The binder covers a patch on a DUF2513 domain-containing protein from Selenomonas, where short strands meet exposed loops. All the structures and binding outcomes below come from computation, and nothing has been measured.

Target sequence: MKRDLDLLRNMLLRIEEAESEIENSDFDDLSDNPQIIGFHIQLLIDADFISAIDASCIGSPDYFVIHRLTFSGCEYLDSVRSNDVWGQAKKKLAGIGGSASLDVVTTLCSALAKAQLGI

Starting binder, a 64-residue minibinder: SEEQRQEDLEILKRNLAKGLRKYPELLERVERGLGMSEEEIRREFEGYPERIVIFTVAIAKYSQ

This is the structural model for those sequences.
């Protein structure tokens, strides 16, 4: 299963705006495949971008209760949050296969944001 | 840690309580479910939202 950088960004935005804990079913509009949702929440946990409780069981794997972004999650989201910066970043990423490491994504978005600010 | 486990448990209970607002008749059955296996819990709540099963199992595990 390939990671989807758009999905990761949209999940982080949803978690940031949440007034209380959210769970897998709160992302149903982002994908109709529960396995994709669970996989991407696990990726955010692995990256230390979110703090979550593992509510998985044998019949329902990769199920989580998410209660906040971590500091690292906030920093990454700030790099990718702008629709304009993100749109430009995706165009550049398309030229090299459509994905990259998150470190490369962050560096690209930071450079694009600095260019907009004239710094 | 025991402090983190208790905090997690309270969050899980809060989320189950939200799911039970539409099913107040399940409260006592969920409490008995905390002593059951996952298979037994799934059978007990067949036909109800799956999140009731998920949180009941999780609470049972975190309570140990």

The patch includes the target's strand residues Ile53 and Val65, a loop running from Ala55 through Ser60, the nearby Tyr63, and an acidic edge at Glu21 and Glu23. The binder meets it with helices 1, 3 and 4. Each variant carries one mutation in the running best, which at first is the starting binder.

## Variant 1: position 50

Q: Should phenylalanine in place of the binder's Glu50 be considered a downgrade?

A: Yes, a large predicted downgrade. Glu50, in helix 4, hydrogen-bonds to the target's Ser60. A phenyl ring cannot make that bond, which may be why the variant finds no reliable placement on the target.

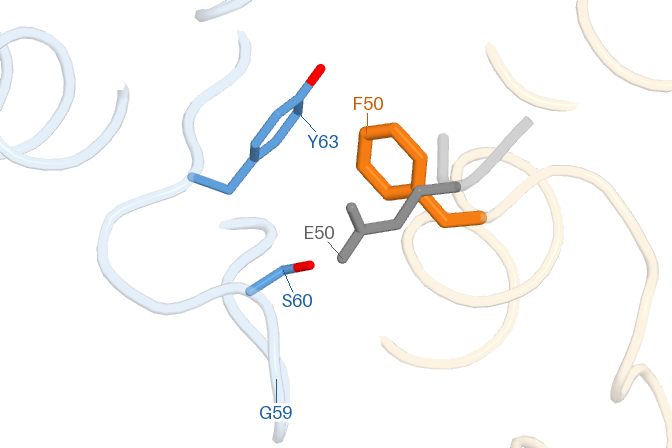
Phenylalanine (orange, new) in place of Glu50 (gray, old), with the target's Gly59, Ser60 and Tyr63 in blue. Here and below, any dashes link polar atoms that lie close in one sampled model; the description keeps to bonds found in a majority of the models.

## Variant 2: position 54

Q: What's the likely effect of lysine in place of the binder's Ile54?

A: Likely a large loss in predicted binding. Ile54, in helix 4, nestles against the target's Ala55, Ser60 and Tyr63. With lysine, the binding arrangement becomes uncertain. A long, charged chain probably substitutes poorly for compact hydrocarbon here.

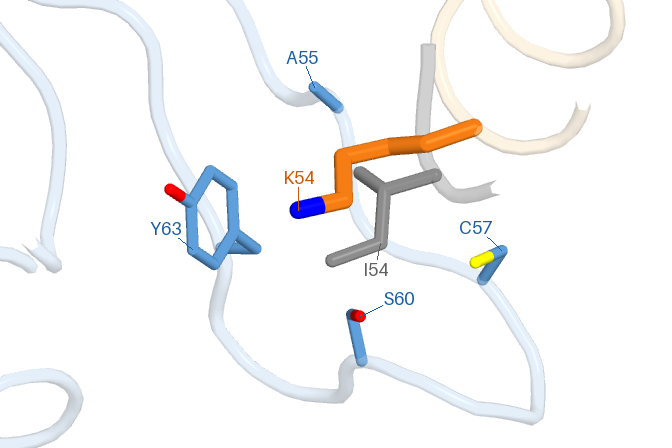
Lysine in place of Ile54, with the target's Ala55, Cys57, Ser60 and Tyr63.

## Variant 3: position 54

Q: Would histidine in place of the binder's Ile54 tighten or loosen the grip on the target?

A: Loosen it greatly, by prediction. No dependable complex emerges. Histidine's flat, polar ring may be unable to reproduce isoleucine's fit between the target's loop and Tyr63.

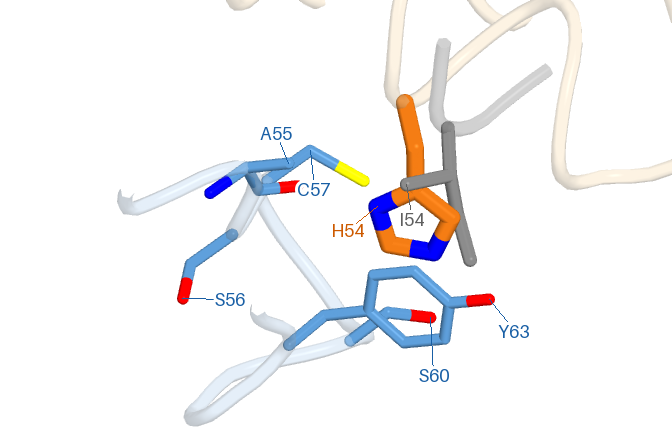
Histidine in place of Ile54, with the target's Ala55, Ser56, Cys57, Ser60 and Tyr63.

## Variant 4: position 54

Q: Is phenylalanine in place of the binder's Ile54 a gain or a loss for binding?

A: Seemingly a large loss, as modelled. The binder's placement is again uncertain. Phenylalanine is nonpolar like isoleucine, but bigger and flatter, which suggests that the site selects for shape as well as hydrophobicity.

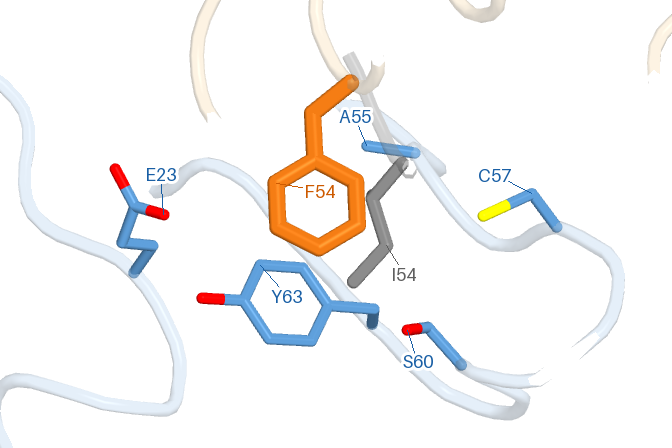
Phenylalanine in place of Ile54, with the target's Glu23, Ala55, Cys57, Ser60 and Tyr63.

## Variant 5: position 54

Q: Does glutamate in place of the binder's Ile54 count as a downgrade?

A: Yes, a large computed downgrade, with no trustworthy bound structure. Burying a carboxylate where isoleucine packs is probably costly. All the substitutes tried here fit the idea that the site prefers a compact, branched, nonpolar side chain.

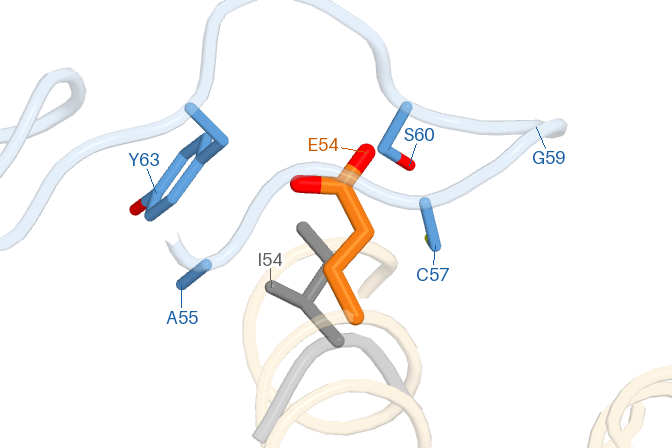
Glutamate in place of Ile54, overlaid on the earlier design's pose, with the target's Ala55, Cys57, Gly59, Ser60 and Tyr63.

## Variant 6: position 38

Q: What's the likely effect of aspartate in place of the binder's Glu38?

A: Likely a loss in predicted binding. Glu38, in helix 3, lies against the target's Cys57 and Ile58 and hydrogen-bonds to the backbone of Ile58 and Gly59. Aspartate keeps the charge but makes no lasting contact, probably because it is a carbon shorter.

The binder's Arg42 also trades its bond to the target's Ser60 for one to the Ile58 backbone, and binder Lys61 releases the backbone of target Ser56. A new contact between binder Ile11 and target His67 does not make up the difference.

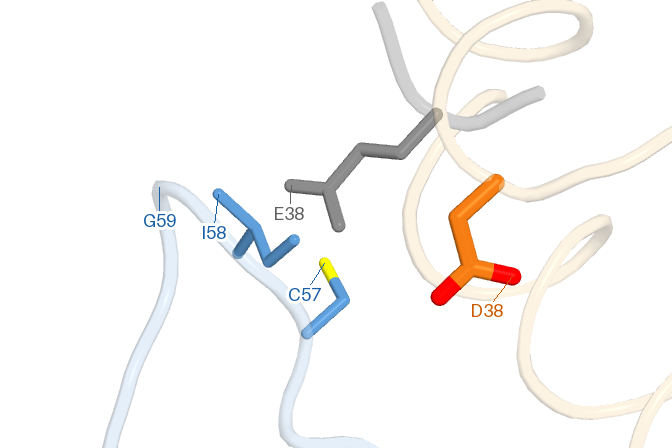
Aspartate in place of Glu38, with the target's Cys57, Ile58 and Gly59.

## Variant 7: position 50

Q: Would arginine in place of the binder's Glu50 tighten or loosen the grip?

A: It is predicted to loosen it sharply. No convincing complex forms. Arginine is longer than glutamate, has the opposite charge and donates hydrogen bonds where glutamate accepts them. Any of these could spoil the pairing with the target's Ser60.

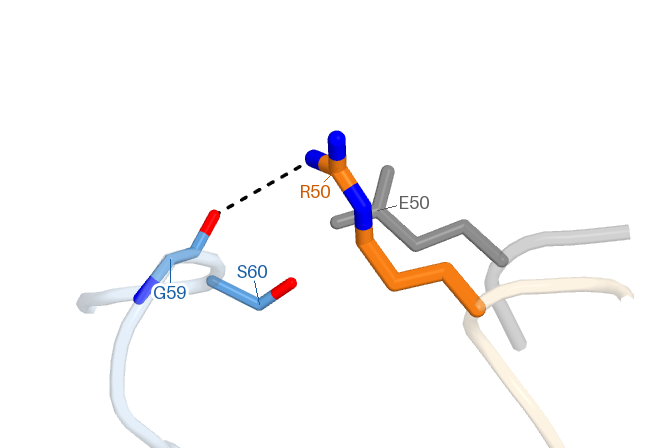
Arginine in place of Glu50, with the target's Gly59 and Ser60.

## Variant 8: position 50

Q: Is glutamine in place of the binder's Glu50 a gain or a loss?

A: Seemingly a loss in computed binding, though milder than with phenylalanine or arginine. Glutamine keeps the hydrogen bond to the target's Ser60, but the binder's Val57 slips off the target's Cys57. Matching glutamate's size and polarity appears to help, and its negative charge may matter too.

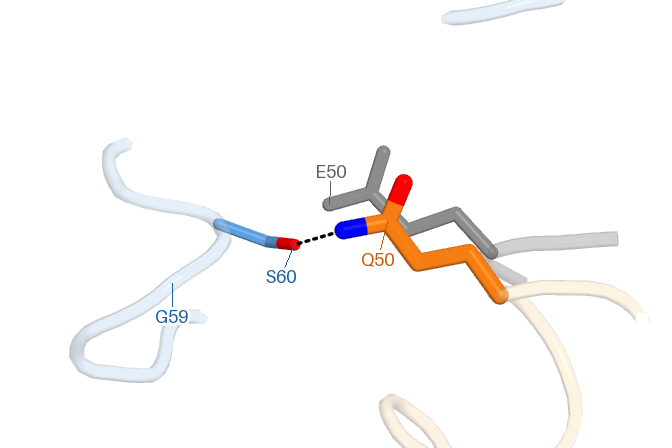
Glutamine in place of Glu50, with the target's Gly59 and Ser60.

## Variant 9: position 11

Q: Should valine in place of the binder's Ile11 be considered a downgrade?

A: No, a predicted upgrade, and it becomes the running best. Both side chains reach from helix 1 to the target's Glu21 and Ile53, so the contacts do not explain the gain. Being a carbon smaller, valine may let the helix settle more comfortably.

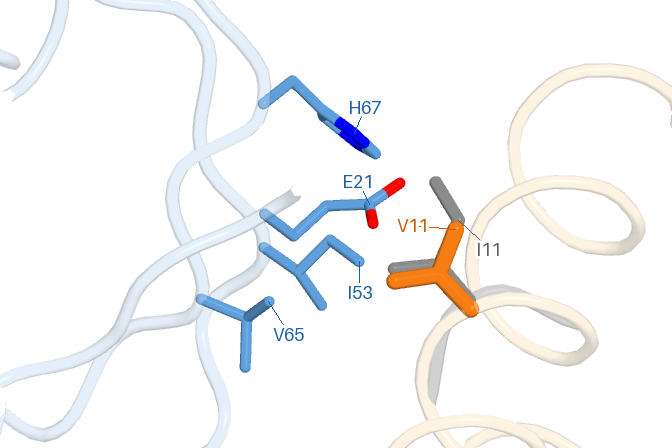
Valine in place of Ile11, with the target's Glu21, Ile53, Val65 and His67.

## Variant 10: position 55

Q: What's the likely effect of valine in place of the binder's Phe55?

A: Likely a large loss in modelled binding. The Phe55 ring, in helix 4, rests on the target's Glu23 and Val65. With valine, the binder has no well-defined position on the target. The smaller side chain probably cannot fill the space.

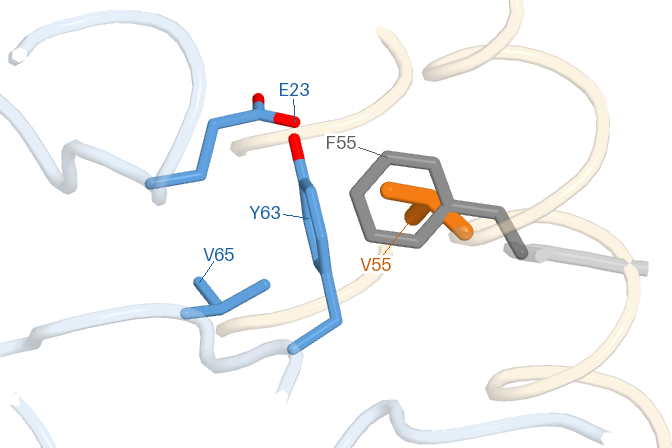
Valine in place of Phe55, with the target's Glu23, Tyr63 and Val65.

## Variant 11: position 15

Q: Would arginine in place of the binder's Asn15 tighten or loosen the grip?

A: Tighten it, by prediction, and this mutation joins Val11 in the running best. Asn15, in helix 1, only grazes the target's Glu21, Glu23 and Val65. Arginine hydrogen-bonds to the Glu21 backbone and forms salt bridges with Glu23 and Asp26.

Its reach and positive charge seem well suited to this acidic edge. The gain comes even though the binder's Arg42 loses its bond to the target's Ser60.

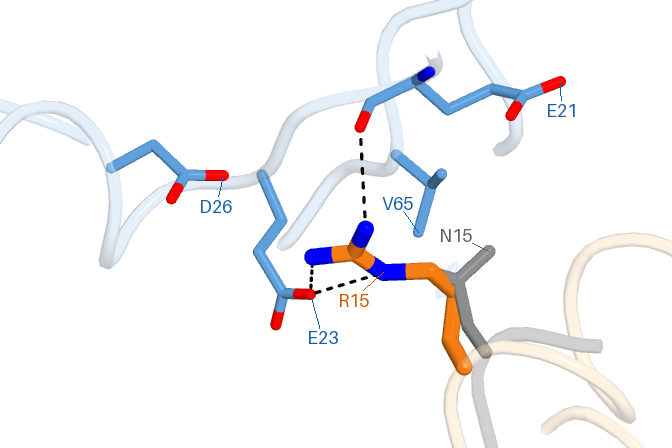
Arginine in place of Asn15, with the target's Glu21, Glu23, Asp26 and Val65.

## Variant 12: position 38

Q: Is tyrosine in place of the binder's Glu38 a gain or a loss?

A: Seemingly a loss in predicted binding. Tyrosine still touches the target's Cys57 and Ile58 and bonds to the Gly59 backbone, but the bond to the Ile58 backbone disappears. The binder's Arg42 and Val57 also come away from the target's Gly59 and Cys57, respectively. Taken with aspartate, this suggests the loop needs both glutamate's reach and its slim, forked tip.

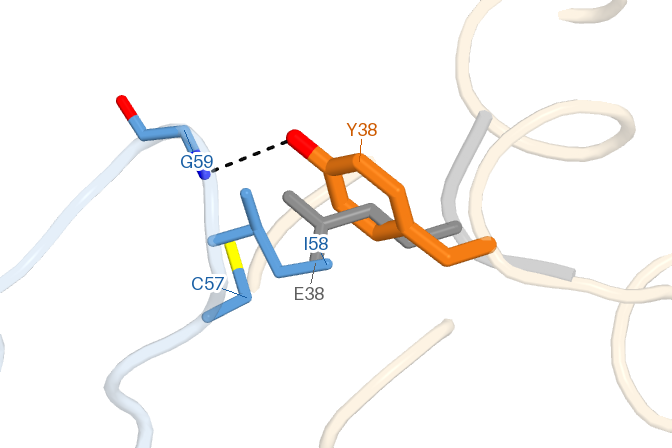
Tyrosine in place of Glu38, with the target's Cys57, Ile58 and Gly59.

## Variant 13: position 24

Q: Is glycine in place of the binder's Pro24 a downgrade from the running best?

A: Yes, a large predicted downgrade. Neither residue, in helix 2, holds any contact with the target. Yet the binder's Glu38 loses its packing against the target's Cys57 and Ile58, along with its bond to the Ile58 backbone. Rigid proline may help set the helices in position, a job that flexible glycine would do poorly.

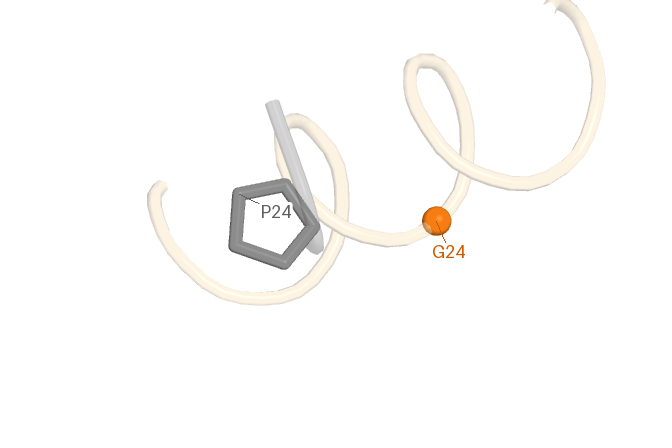
Glycine in place of Pro24, with the old binder overlaid on the new pose and no target residue near enough to draw.

## Variant 14: position 55

Q: What's the likely effect of threonine in place of the binder's Phe55?

A: Likely a large loss in computed binding. Threonine keeps no stable hold where the ring meets the target's Glu23 and Val65, and the binder's Ile54 leaves the target's Ala55. Binder Arg42 regains its bond to target Ser60 and binder Arg51 leans on target Glu23, but these do not compensate. As with valine, the side chain is probably too small.

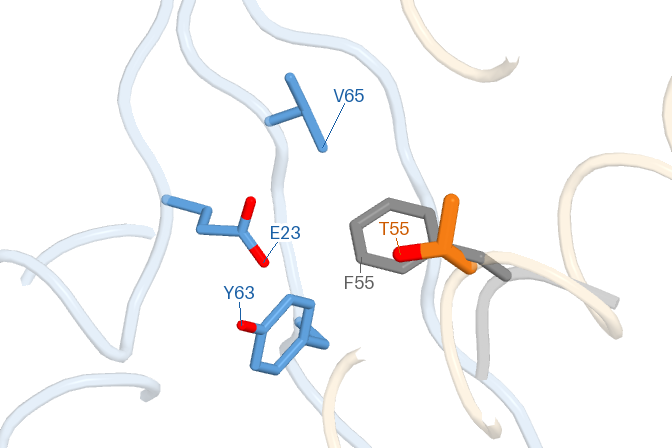
Threonine in place of Phe55, with the target's Glu23, Tyr63 and Val65.

## Variant 15: position 8

Q: Would lysine in place of the binder's Asp8 tighten or loosen the grip?

A: It is expected to loosen it. In the running best, Asp8 in helix 1 touches the target's Ile53 and hydrogen-bonds to His67. Lysine keeps the packing but loses the bond, suggesting that a short, acidic acceptor suits this histidine better.

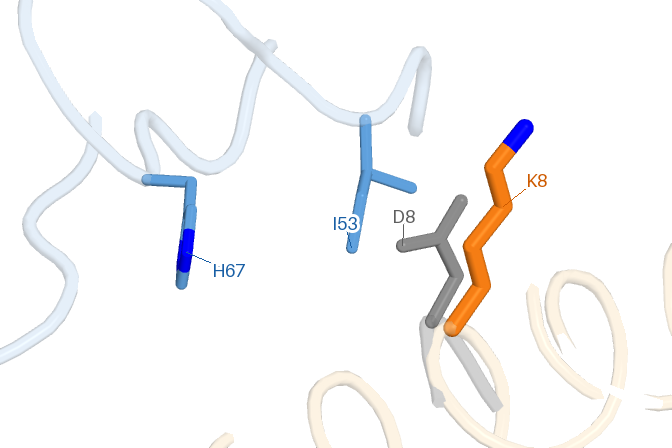
Lysine in place of Asp8, with the target's Ile53 and His67.

## Variant 16: position 24

Q: Is phenylalanine in place of the binder's Pro24 a gain or a loss?

A: Seemingly a large loss, as modelled. The ring makes no sustained contact with the target, and the binder's Glu38 gives up the same contacts as it does with glycine. Since tiny and bulky replacements act alike, proline's constraint on the backbone is probably what matters.

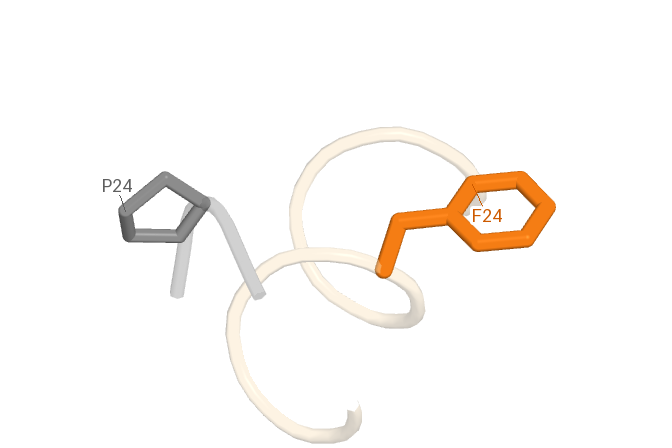
Phenylalanine in place of Pro24, with the old binder overlaid on the new pose and no target residue near enough to draw.

## Variant 17: position 51

Q: Should leucine in place of the binder's Arg51 be considered a downgrade?

A: Yes, a large predicted downgrade. Arg51, in helix 4, forms a salt bridge with the target's Glu23. Leucine has no charge to offer the acidic edge, which plausibly explains why no reliable complex appears.

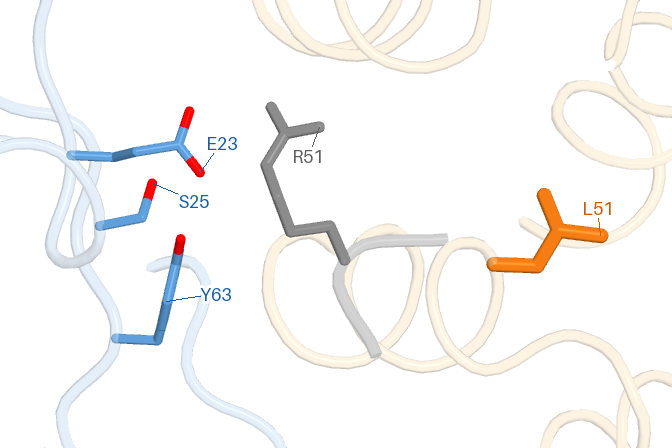
Leucine in place of Arg51, overlaid on the earlier design's pose, with the target's Glu23, Ser25 and Tyr63.

## Variant 18: position 19

Q: What's the likely effect of methionine in place of the binder's Gly19?

A: Likely a gain in predicted binding, and the mutation is kept. Neither residue makes persistent contact with the target, so the interface offers no explanation. Methionine favors helices more than glycine does and may steady helix 1.

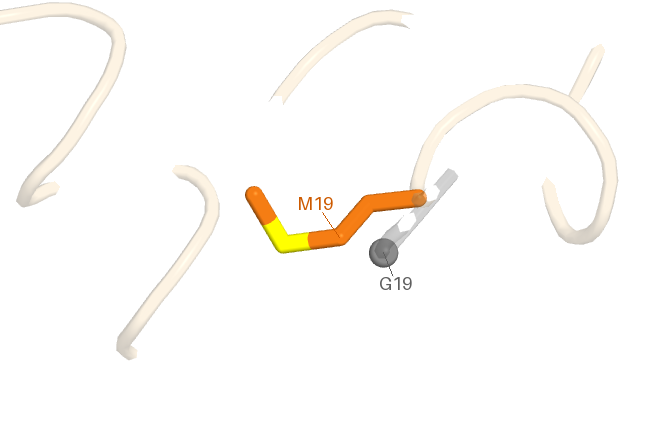
Methionine in place of Gly19, with no target residue near enough to draw.

## What this target wants

The overall best design carries valine in place of Ile11, arginine in place of Asn15 and methionine in place of Gly19. It is predicted to bind far better than the starting binder, and its interface is modelled with confidence.

Final binder: SEEQRQEDLEVLKRRLAKMLRKYPELLERVERGLGMSEEEIRREFEGYPERIVIFTVAIAKYSQ

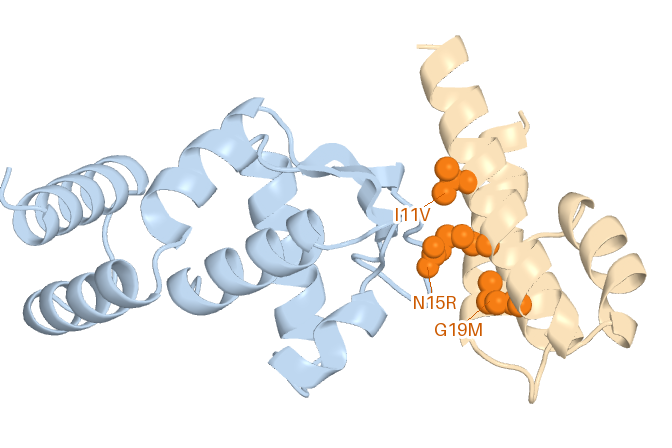
The final complex, with the target in pale blue, the binder in pale orange and the side chains that differ from the start as orange spheres.

The predictions favor a shape-matched nonpolar center on the binder, with compact Ile54 against the target's Ser60 and Tyr63 and large Phe55 over its Glu23 and Val65. Around the target's Ile53, they favor small, nonpolar Val11, alongside the binder's unchanged Leu12 and Tyr62.

At the acidic edge they favor long, positive side chains. In the final model, the binder's Arg14 pairs with the target's Glu21, while Arg15 and Arg51 pair with Glu23. Arg15's bridge to Asp26 is no longer evident.

Elsewhere they favor acidic hydrogen-bond acceptors on the binder: Glu38 for the target's Ile58 and Gly59 backbone, Glu50 for Ser60 and Asp8 for His67. The binder's Glu7, never mutated, also forms a salt bridge with the target's Arg68. Away from the interface, they favor Pro24 and Met19, probably for structural support.

The predictions argue against charges or rings at binder position 54, small side chains at 55, and shorter or bulkier ones at 38. They also disfavor removing the charge at 50 or 51, reversing it at 8 or 50, and replacing the proline at 24.